# Reading an antibody interface, edit by edit

A phenylalanine on a short loop is the landmark of this site, and both chains of the starting antibody Fv gather around it. The target is a DUF6878 domain-containing protein from Sphingomonadaceae. All structures and changes in binding described here are computed, and none is confirmed by measurement.

Target sequence: MSDTATAAPPAAGSAFDACKQAFFPILAAHGIARVTIGYNGEGDEGQVNDVAAFDDAGDQVDLPAVDCERHQLGFDGTIASDVTDLASALDSFATEALCALYMGWEDNAGSCGELEILTAPRTVTLTHNWRIETFDTTVSEL

Starting antibody: VH: DVQLQESGPGLVKPSQSLSLTCSVTGYSITEGFYWNWIRQFPGNKLEWMGYINLKGIINYNPSLKNRVSITRDTSKNQFFLKLNSVTAEDTARYYCTRSYYYFNYWGQGTLVTVSA VL: DIVMTQSQKFMSTSVGDRVSITCKASQNIKTKLAWYQQKPGQSPKLLIYSASSRFTGVPDRFTGSGSGTDFTLTINNMKSEDLADYFCQQAYGRTHTFGAGTKLELK

Antibody residues are marked HC (heavy chain) or LC (light chain) and numbered sequentially along each chain; unmarked residues belong to the target. Each round edits the incumbent, the best design so far, and is compared with it.

## Round 1

Problem: What happens with phenylalanine in place of LC Arg94, in CDR-L3?

Solution: The variant is predicted to bind far more weakly. The arginine lies against target Trp130, whereas the phenylalanine loses that contact and only grazes Met103. HC Tyr51 gains packing on Met103, apparently too little to compensate for losing the long, flexible, charged side chain.

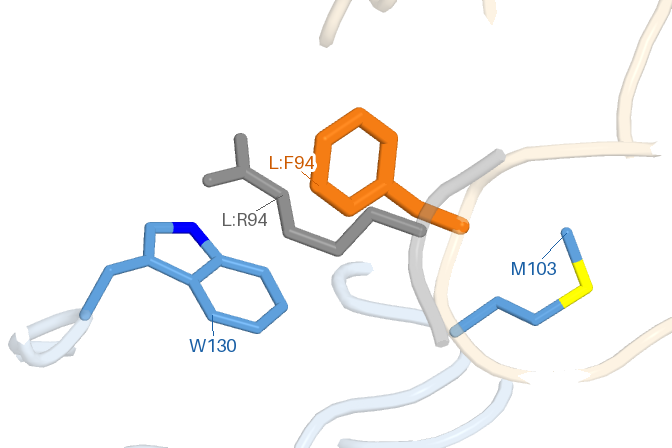
Phenylalanine in place of LC Arg94 near target Met103 and Trp130, with the old side chain gray, the new one orange and target residues blue. Each close-up shows one of several predicted models, with close polar atoms joined by dashes; the discussion ignores those that don't recur across predictions.

## Round 2

Problem: How does the design fare with histidine in place of HC Tyr34 (CDR-H1) and glutamate in place of HC Lys55 (CDR-H2)?

Solution: The pair is expected to reduce affinity sharply. The tyrosine hydrogen-bonds to the target backbone from Cys99 through Met103 and packs on Ala100, Leu101 and Met103. The shorter histidine keeps only the bond to Ala100 and the packing on Met103. The glutamate rests on Leu101 as the lysine does, but reverses the charge, so either edit could contribute.

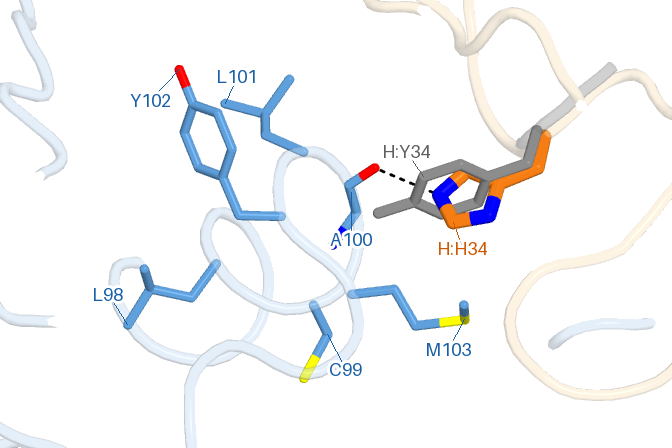
Histidine in place of HC Tyr34, with target Leu98 through Met103.

## Round 3

Problem: What does proline in place of HC Ser28, in CDR-H1, do?

Solution: It is predicted to be neutral. Neither residue makes lasting contact with the target, and the loop seems to tolerate proline's rigidity.

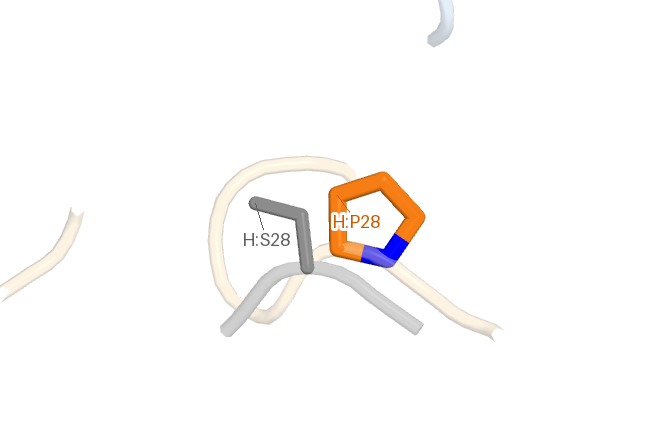
Proline in place of HC Ser28, with no target residue close enough to draw.

## Round 4

Problem: What follows from glycine in place of HC Tyr101, in CDR-H3?

Solution: This edit is expected to enhance affinity, and it is carried forward into a new incumbent. The tyrosine packs on target Met103, which glycine hardly reaches, but neighbouring HC Tyr100 takes up that contact. Removing the ring may relieve crowding or let the loop settle into a better shape.

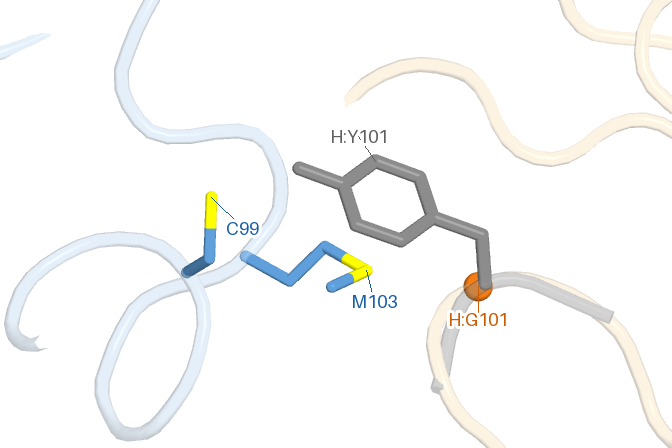
Glycine in place of HC Tyr101, with target Cys99 and Met103.

## Round 5

Problem: Within CDR-H1, what is the effect of tyrosine in place of HC Glu31 and glycine in place of HC Tyr34?

Solution: The variant scores below the incumbent. Where the glutamate only brushes target Ala12, Gly13 and Ser14, the new tyrosine packs on them and hydrogen-bonds to the Ala12 backbone. Glycine, however, gives up everything HC Tyr34 does along Cys99 to Met103. That loss plausibly outweighs the added contacts, though the edits are not tested separately.

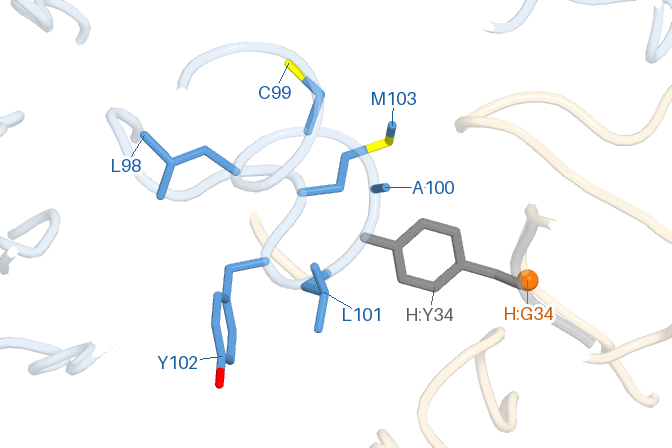
Glycine in place of HC Tyr34, with target Leu98 through Met103.

## Round 6

Problem: How does asparagine in place of HC Tyr102, in CDR-H3, affect the design?

Solution: It is predicted to be strongly deleterious, and the complex cannot be modelled reliably. The tyrosine has no persistent target contact in the incumbent, so contacts do not explain the result. Its ring may support the loop or the pairing of the chains.

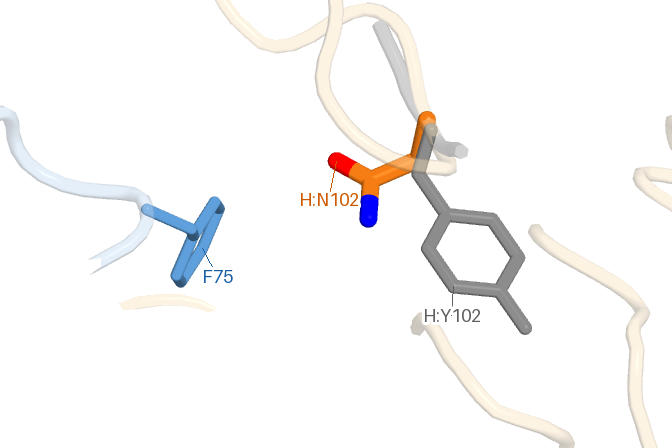
Asparagine in place of HC Tyr102, with target Phe75.

## Round 7

Problem: What comes of lysine in place of HC Arg98 (CDR-H3) with aspartate in place of LC Tyr49 (framework)?

Solution: The variant scores far below the incumbent. The arginine skims target Phe75, Asp76 and Gly77, and the lysine skims only Phe75. The aspartate loses the tyrosine's packing on Phe75, while HC Tyr34 lets go of Leu101 despite small gains elsewhere. Trading a ring for a charge beside a hydrophobic residue is a likely cost, but the lysine may share the blame.

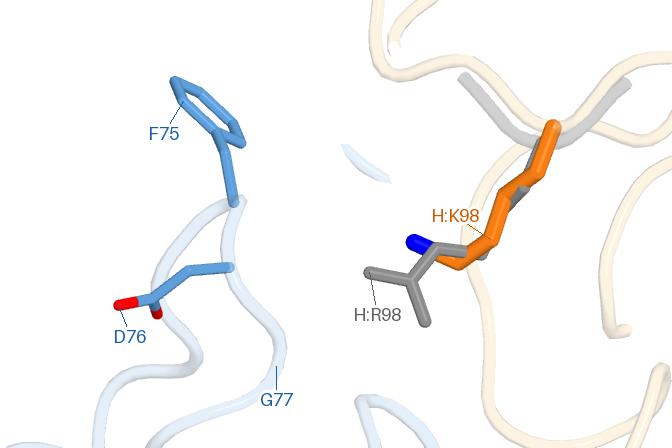
Lysine in place of HC Arg98, with target Phe75, Asp76 and Gly77.

## Round 8

Problem: What results from phenylalanine in place of HC Tyr34 together with aspartate in place of HC Asn104, in CDR-H3?

Solution: Weaker binding is predicted. Phenylalanine keeps most of the tyrosine's packing but, lacking the hydroxyl, none of its backbone hydrogen bonds. The aspartate gives up the asparagine's packing and backbone bond at target Phe75 and sits loosely by Asp76. HC Phe33, LC Leu46 and LC Phe55 also leave Phe75, while LC Tyr49 and LC Phe55 gain Asp76. This round alone cannot divide the cost between the edits.

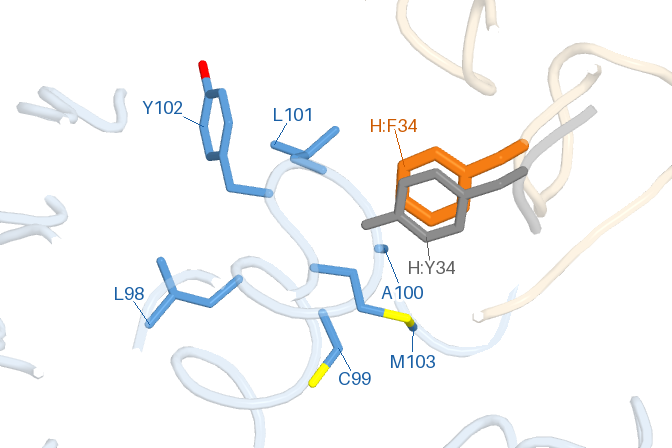
Phenylalanine in place of HC Tyr34, with target Leu98 through Met103.

## Round 9

Problem: How does histidine in place of LC Arg94 compare?

Solution: It is expected to reduce affinity. Histidine still packs on target Trp130, so contact alone seems insufficient. It is shorter and mostly uncharged, a poorer partner than arginine for a cation–π interaction with an indole ring. HC Tyr34 also loses packing on Leu101, and LC Leu46 on Phe75.

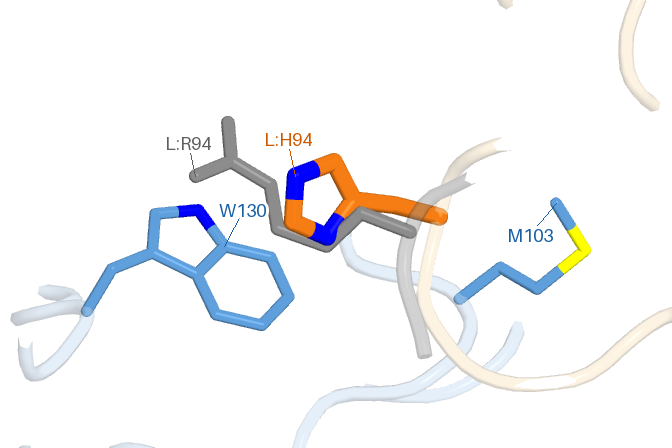
Histidine in place of LC Arg94, with target Met103 and Trp130.

## Round 10

Problem: What is the effect of phenylalanine in place of HC Leu54, in CDR-H2?

Solution: The edit is predicted to be deleterious. The ring keeps the leucine's contacts with target Phe16 and Ala100 and adds Leu101, but HC Phe33 comes away from Phe75. Extra bulk against these helical residues may shift the fit elsewhere.

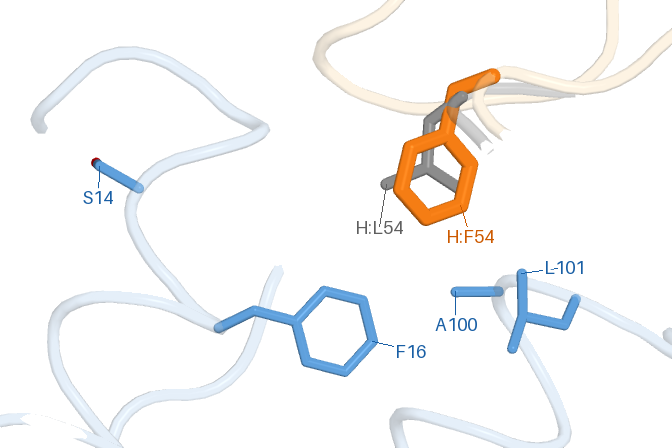
Phenylalanine in place of HC Leu54, with target Ser14, Phe16, Ala100 and Leu101.

## Round 11

Problem: What about leucine in place of LC Arg94?

Solution: This variant is predicted to bind more weakly. Leucine keeps the packing on target Trp130, while HC Tyr100 loses Ala100. Together with phenylalanine and histidine, it suggests that arginine's reach or positive charge matters beyond simple packing.

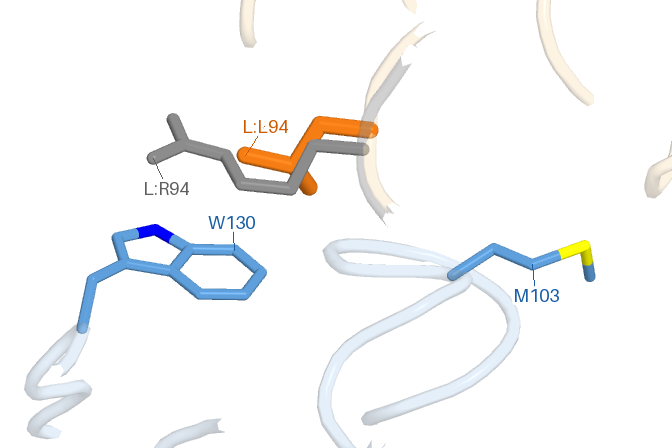
Leucine in place of LC Arg94, with target Met103 and Trp130.

## Round 12

Problem: What happens when valine in place of HC Asn104 accompanies leucine in place of LC Arg94?

Solution: The pair scores far below the incumbent and yields no trustworthy bound structure, so its contacts cannot be read. The leucine alone costs less, which implicates the valine too. Its branched, nonpolar side chain may suit this spot by target Phe75 poorly, and it cannot make asparagine's hydrogen bond.

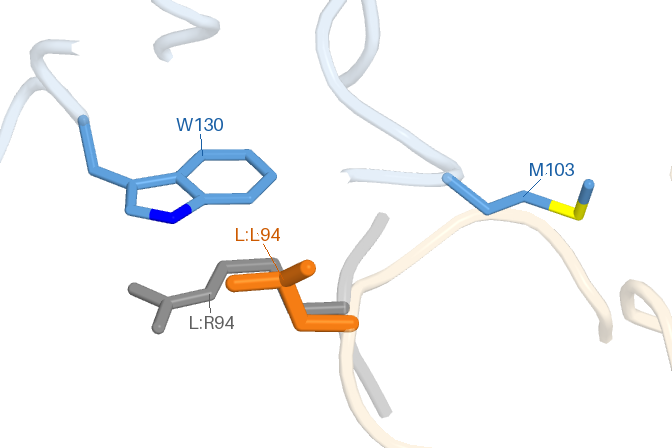
Leucine in place of LC Arg94, laid onto the earlier design's pose, with target Met103 and Trp130.

## Round 13

Problem: How does the design respond to serine in place of LC Tyr92, in CDR-L3?

Solution: Predicted affinity is essentially unchanged. The tyrosine packs on target Asp44, Asp107 and Asn108 and hydrogen-bonds to Asp44 and the Asn108 backbone; serine merely brushes Asp107 and Asn108. The tyrosine's contacts seem to bring little net benefit, perhaps because these polar loops are just as well served by water.

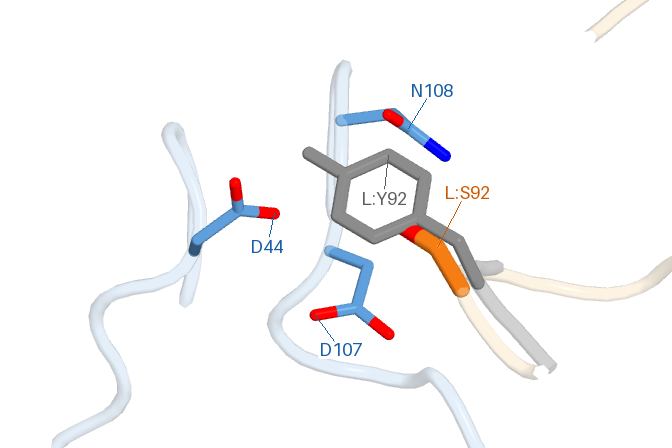
Serine in place of LC Tyr92, with target Asp44, Asp107 and Asn108.

## Round 14

Problem: What does phenylalanine in place of LC Tyr92 do?

Solution: It scores level with the incumbent. Packing on target Asp44, Asp107 and Asn108 survives while the hydrogen bonds disappear, suggesting that the hydroxyl is dispensable here.

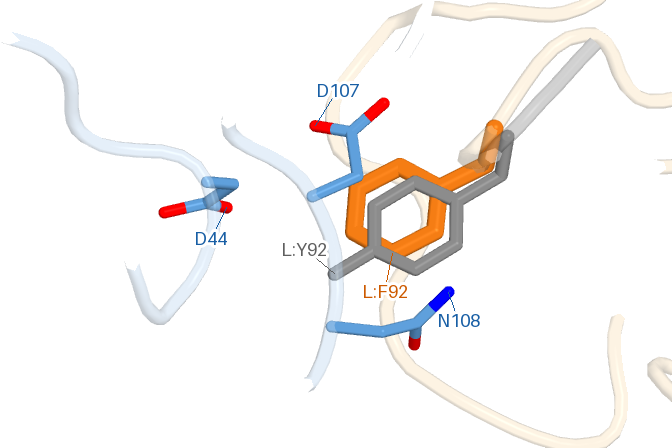
Phenylalanine in place of LC Tyr92, with target Asp44, Asp107 and Asn108.

## Round 15

Problem: And threonine in place of LC Tyr92?

Solution: The edit is predicted to be neutral. Threonine exchanges the tyrosine's contacts for a hydrogen bond to target Asp107. Among the uncharged residues tried, neither size nor hydrogen bonding appears to matter much.

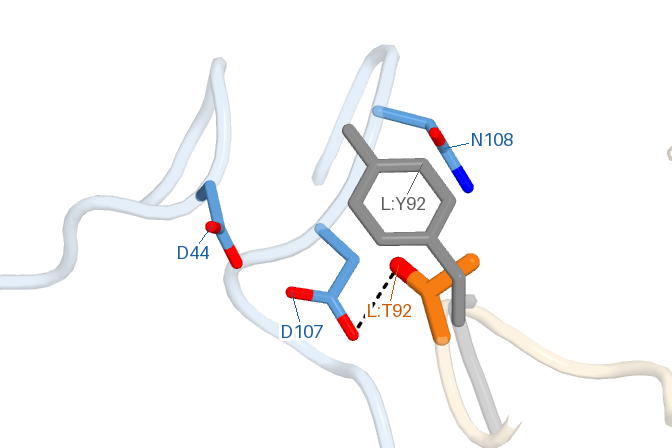
Threonine in place of LC Tyr92, with target Asp44, Asp107 and Asn108.

## Round 16

Problem: What results from aspartate in place of HC Asn104 with lysine in place of LC Tyr92?

Solution: The variant is predicted to bind more tightly and becomes the incumbent, keeping both edits. Lysine forms a salt bridge with target Asp44 and packs on Asp107, bringing a complementary charge that tyrosine lacks. The aspartate again abandons the asparagine's hold on Phe75, lying loosely by Asp76 and Gly77. HC Phe33 and LC Leu46 leave Phe75, while LC Tyr49 and LC Phe55 gain Asp76.

The salt bridge is an attractive explanation, but neither edit is tested alone. Since the aspartate is compatible with a gain here, suspicion in round 8 falls more on the missing HC Tyr34 hydroxyl.

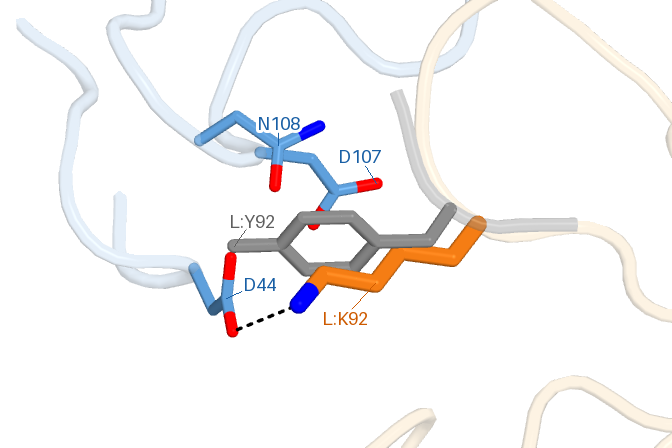
Lysine in place of LC Tyr92, with target Asp44, Asp107 and Asn108.

## Round 17

Problem: How does leucine in place of HC Tyr100, in CDR-H3, fare?

Solution: It is expected to reduce affinity. The tyrosine spans from target Leu73 and Phe75 across to Cys99, Ala100 and Met103, while leucine holds only Leu73 and Phe75. LC Tyr49 and LC Phe55 also lose Asp76. The larger ring is probably needed to bridge these patches.

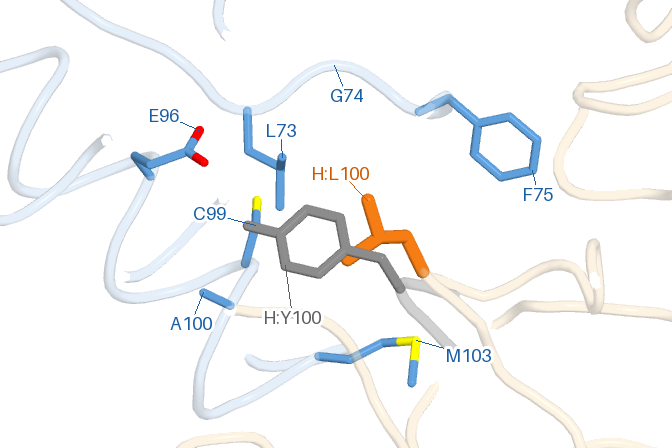
Leucine in place of HC Tyr100, with target Leu73, Phe75, Cys99, Ala100 and Met103.

## The resulting design

The best design comes from round 16, with glycine in place of HC Tyr101, aspartate in place of HC Asn104 and lysine in place of LC Tyr92. It scores above the starting antibody, and its interface is modelled with confidence.

Final sequence: VH: DVQLQESGPGLVKPSQSLSLTCSVTGYSITEGFYWNWIRQFPGNKLEWMGYINLKGIINYNPSLKNRVSITRDTSKNQFFLKLNSVTAEDTARYYCTRSYGYFDYWGQGTLVTVSA VL: DIVMTQSQKFMSTSVGDRVSITCKASQNIKTKLAWYQQKPGQSPKLLIYSASSRFTGVPDRFTGSGSGTDFTLTINNMKSEDLADYFCQQAKGRTHTFGAGTKLELK

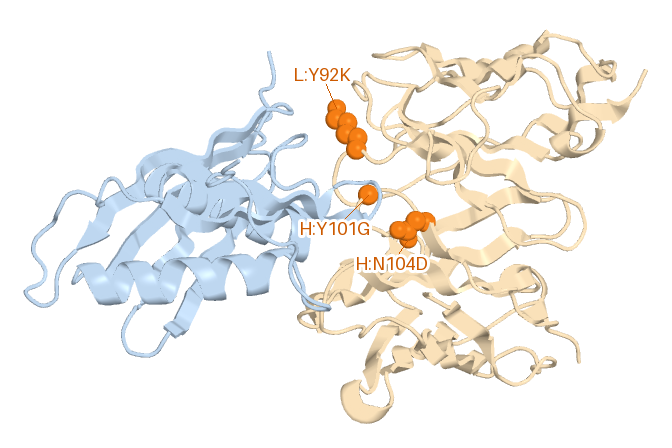
The whole final complex, with the target pale blue, the binder pale orange and the side chains that differ from the start as orange spheres.

## What this target wants

At the centre, the predictions favor tyrosine at HC 34, bonding to the target backbone from Cys99 to Met103, and at HC 100, bridging Leu73 and Phe75 to that same stretch. Beside them, they favor glycine over tyrosine at HC 101 and leucine over phenylalanine at HC 54. Around Phe75 they support keeping HC Tyr102, which packs there in the final design, and, less certainly, LC Tyr49 and HC Arg98.

On the light-chain side, the predictions favor arginine at LC 94 against Trp130. Positive charge appears to suit the acidic loops: LC Lys32 pairs with Glu106 and Asp107, and LC Lys92 with Asp44, although the latter's predicted benefit is seen only alongside HC Asp104.

The predictions argue against replacing the central tyrosines, putting asparagine at HC 102 or substituting an uncharged residue for LC Arg94, and they cast doubt on valine at HC 104. They also warn against judging an edit by its contacts alone, since a side chain that touches more of the target can still score lower.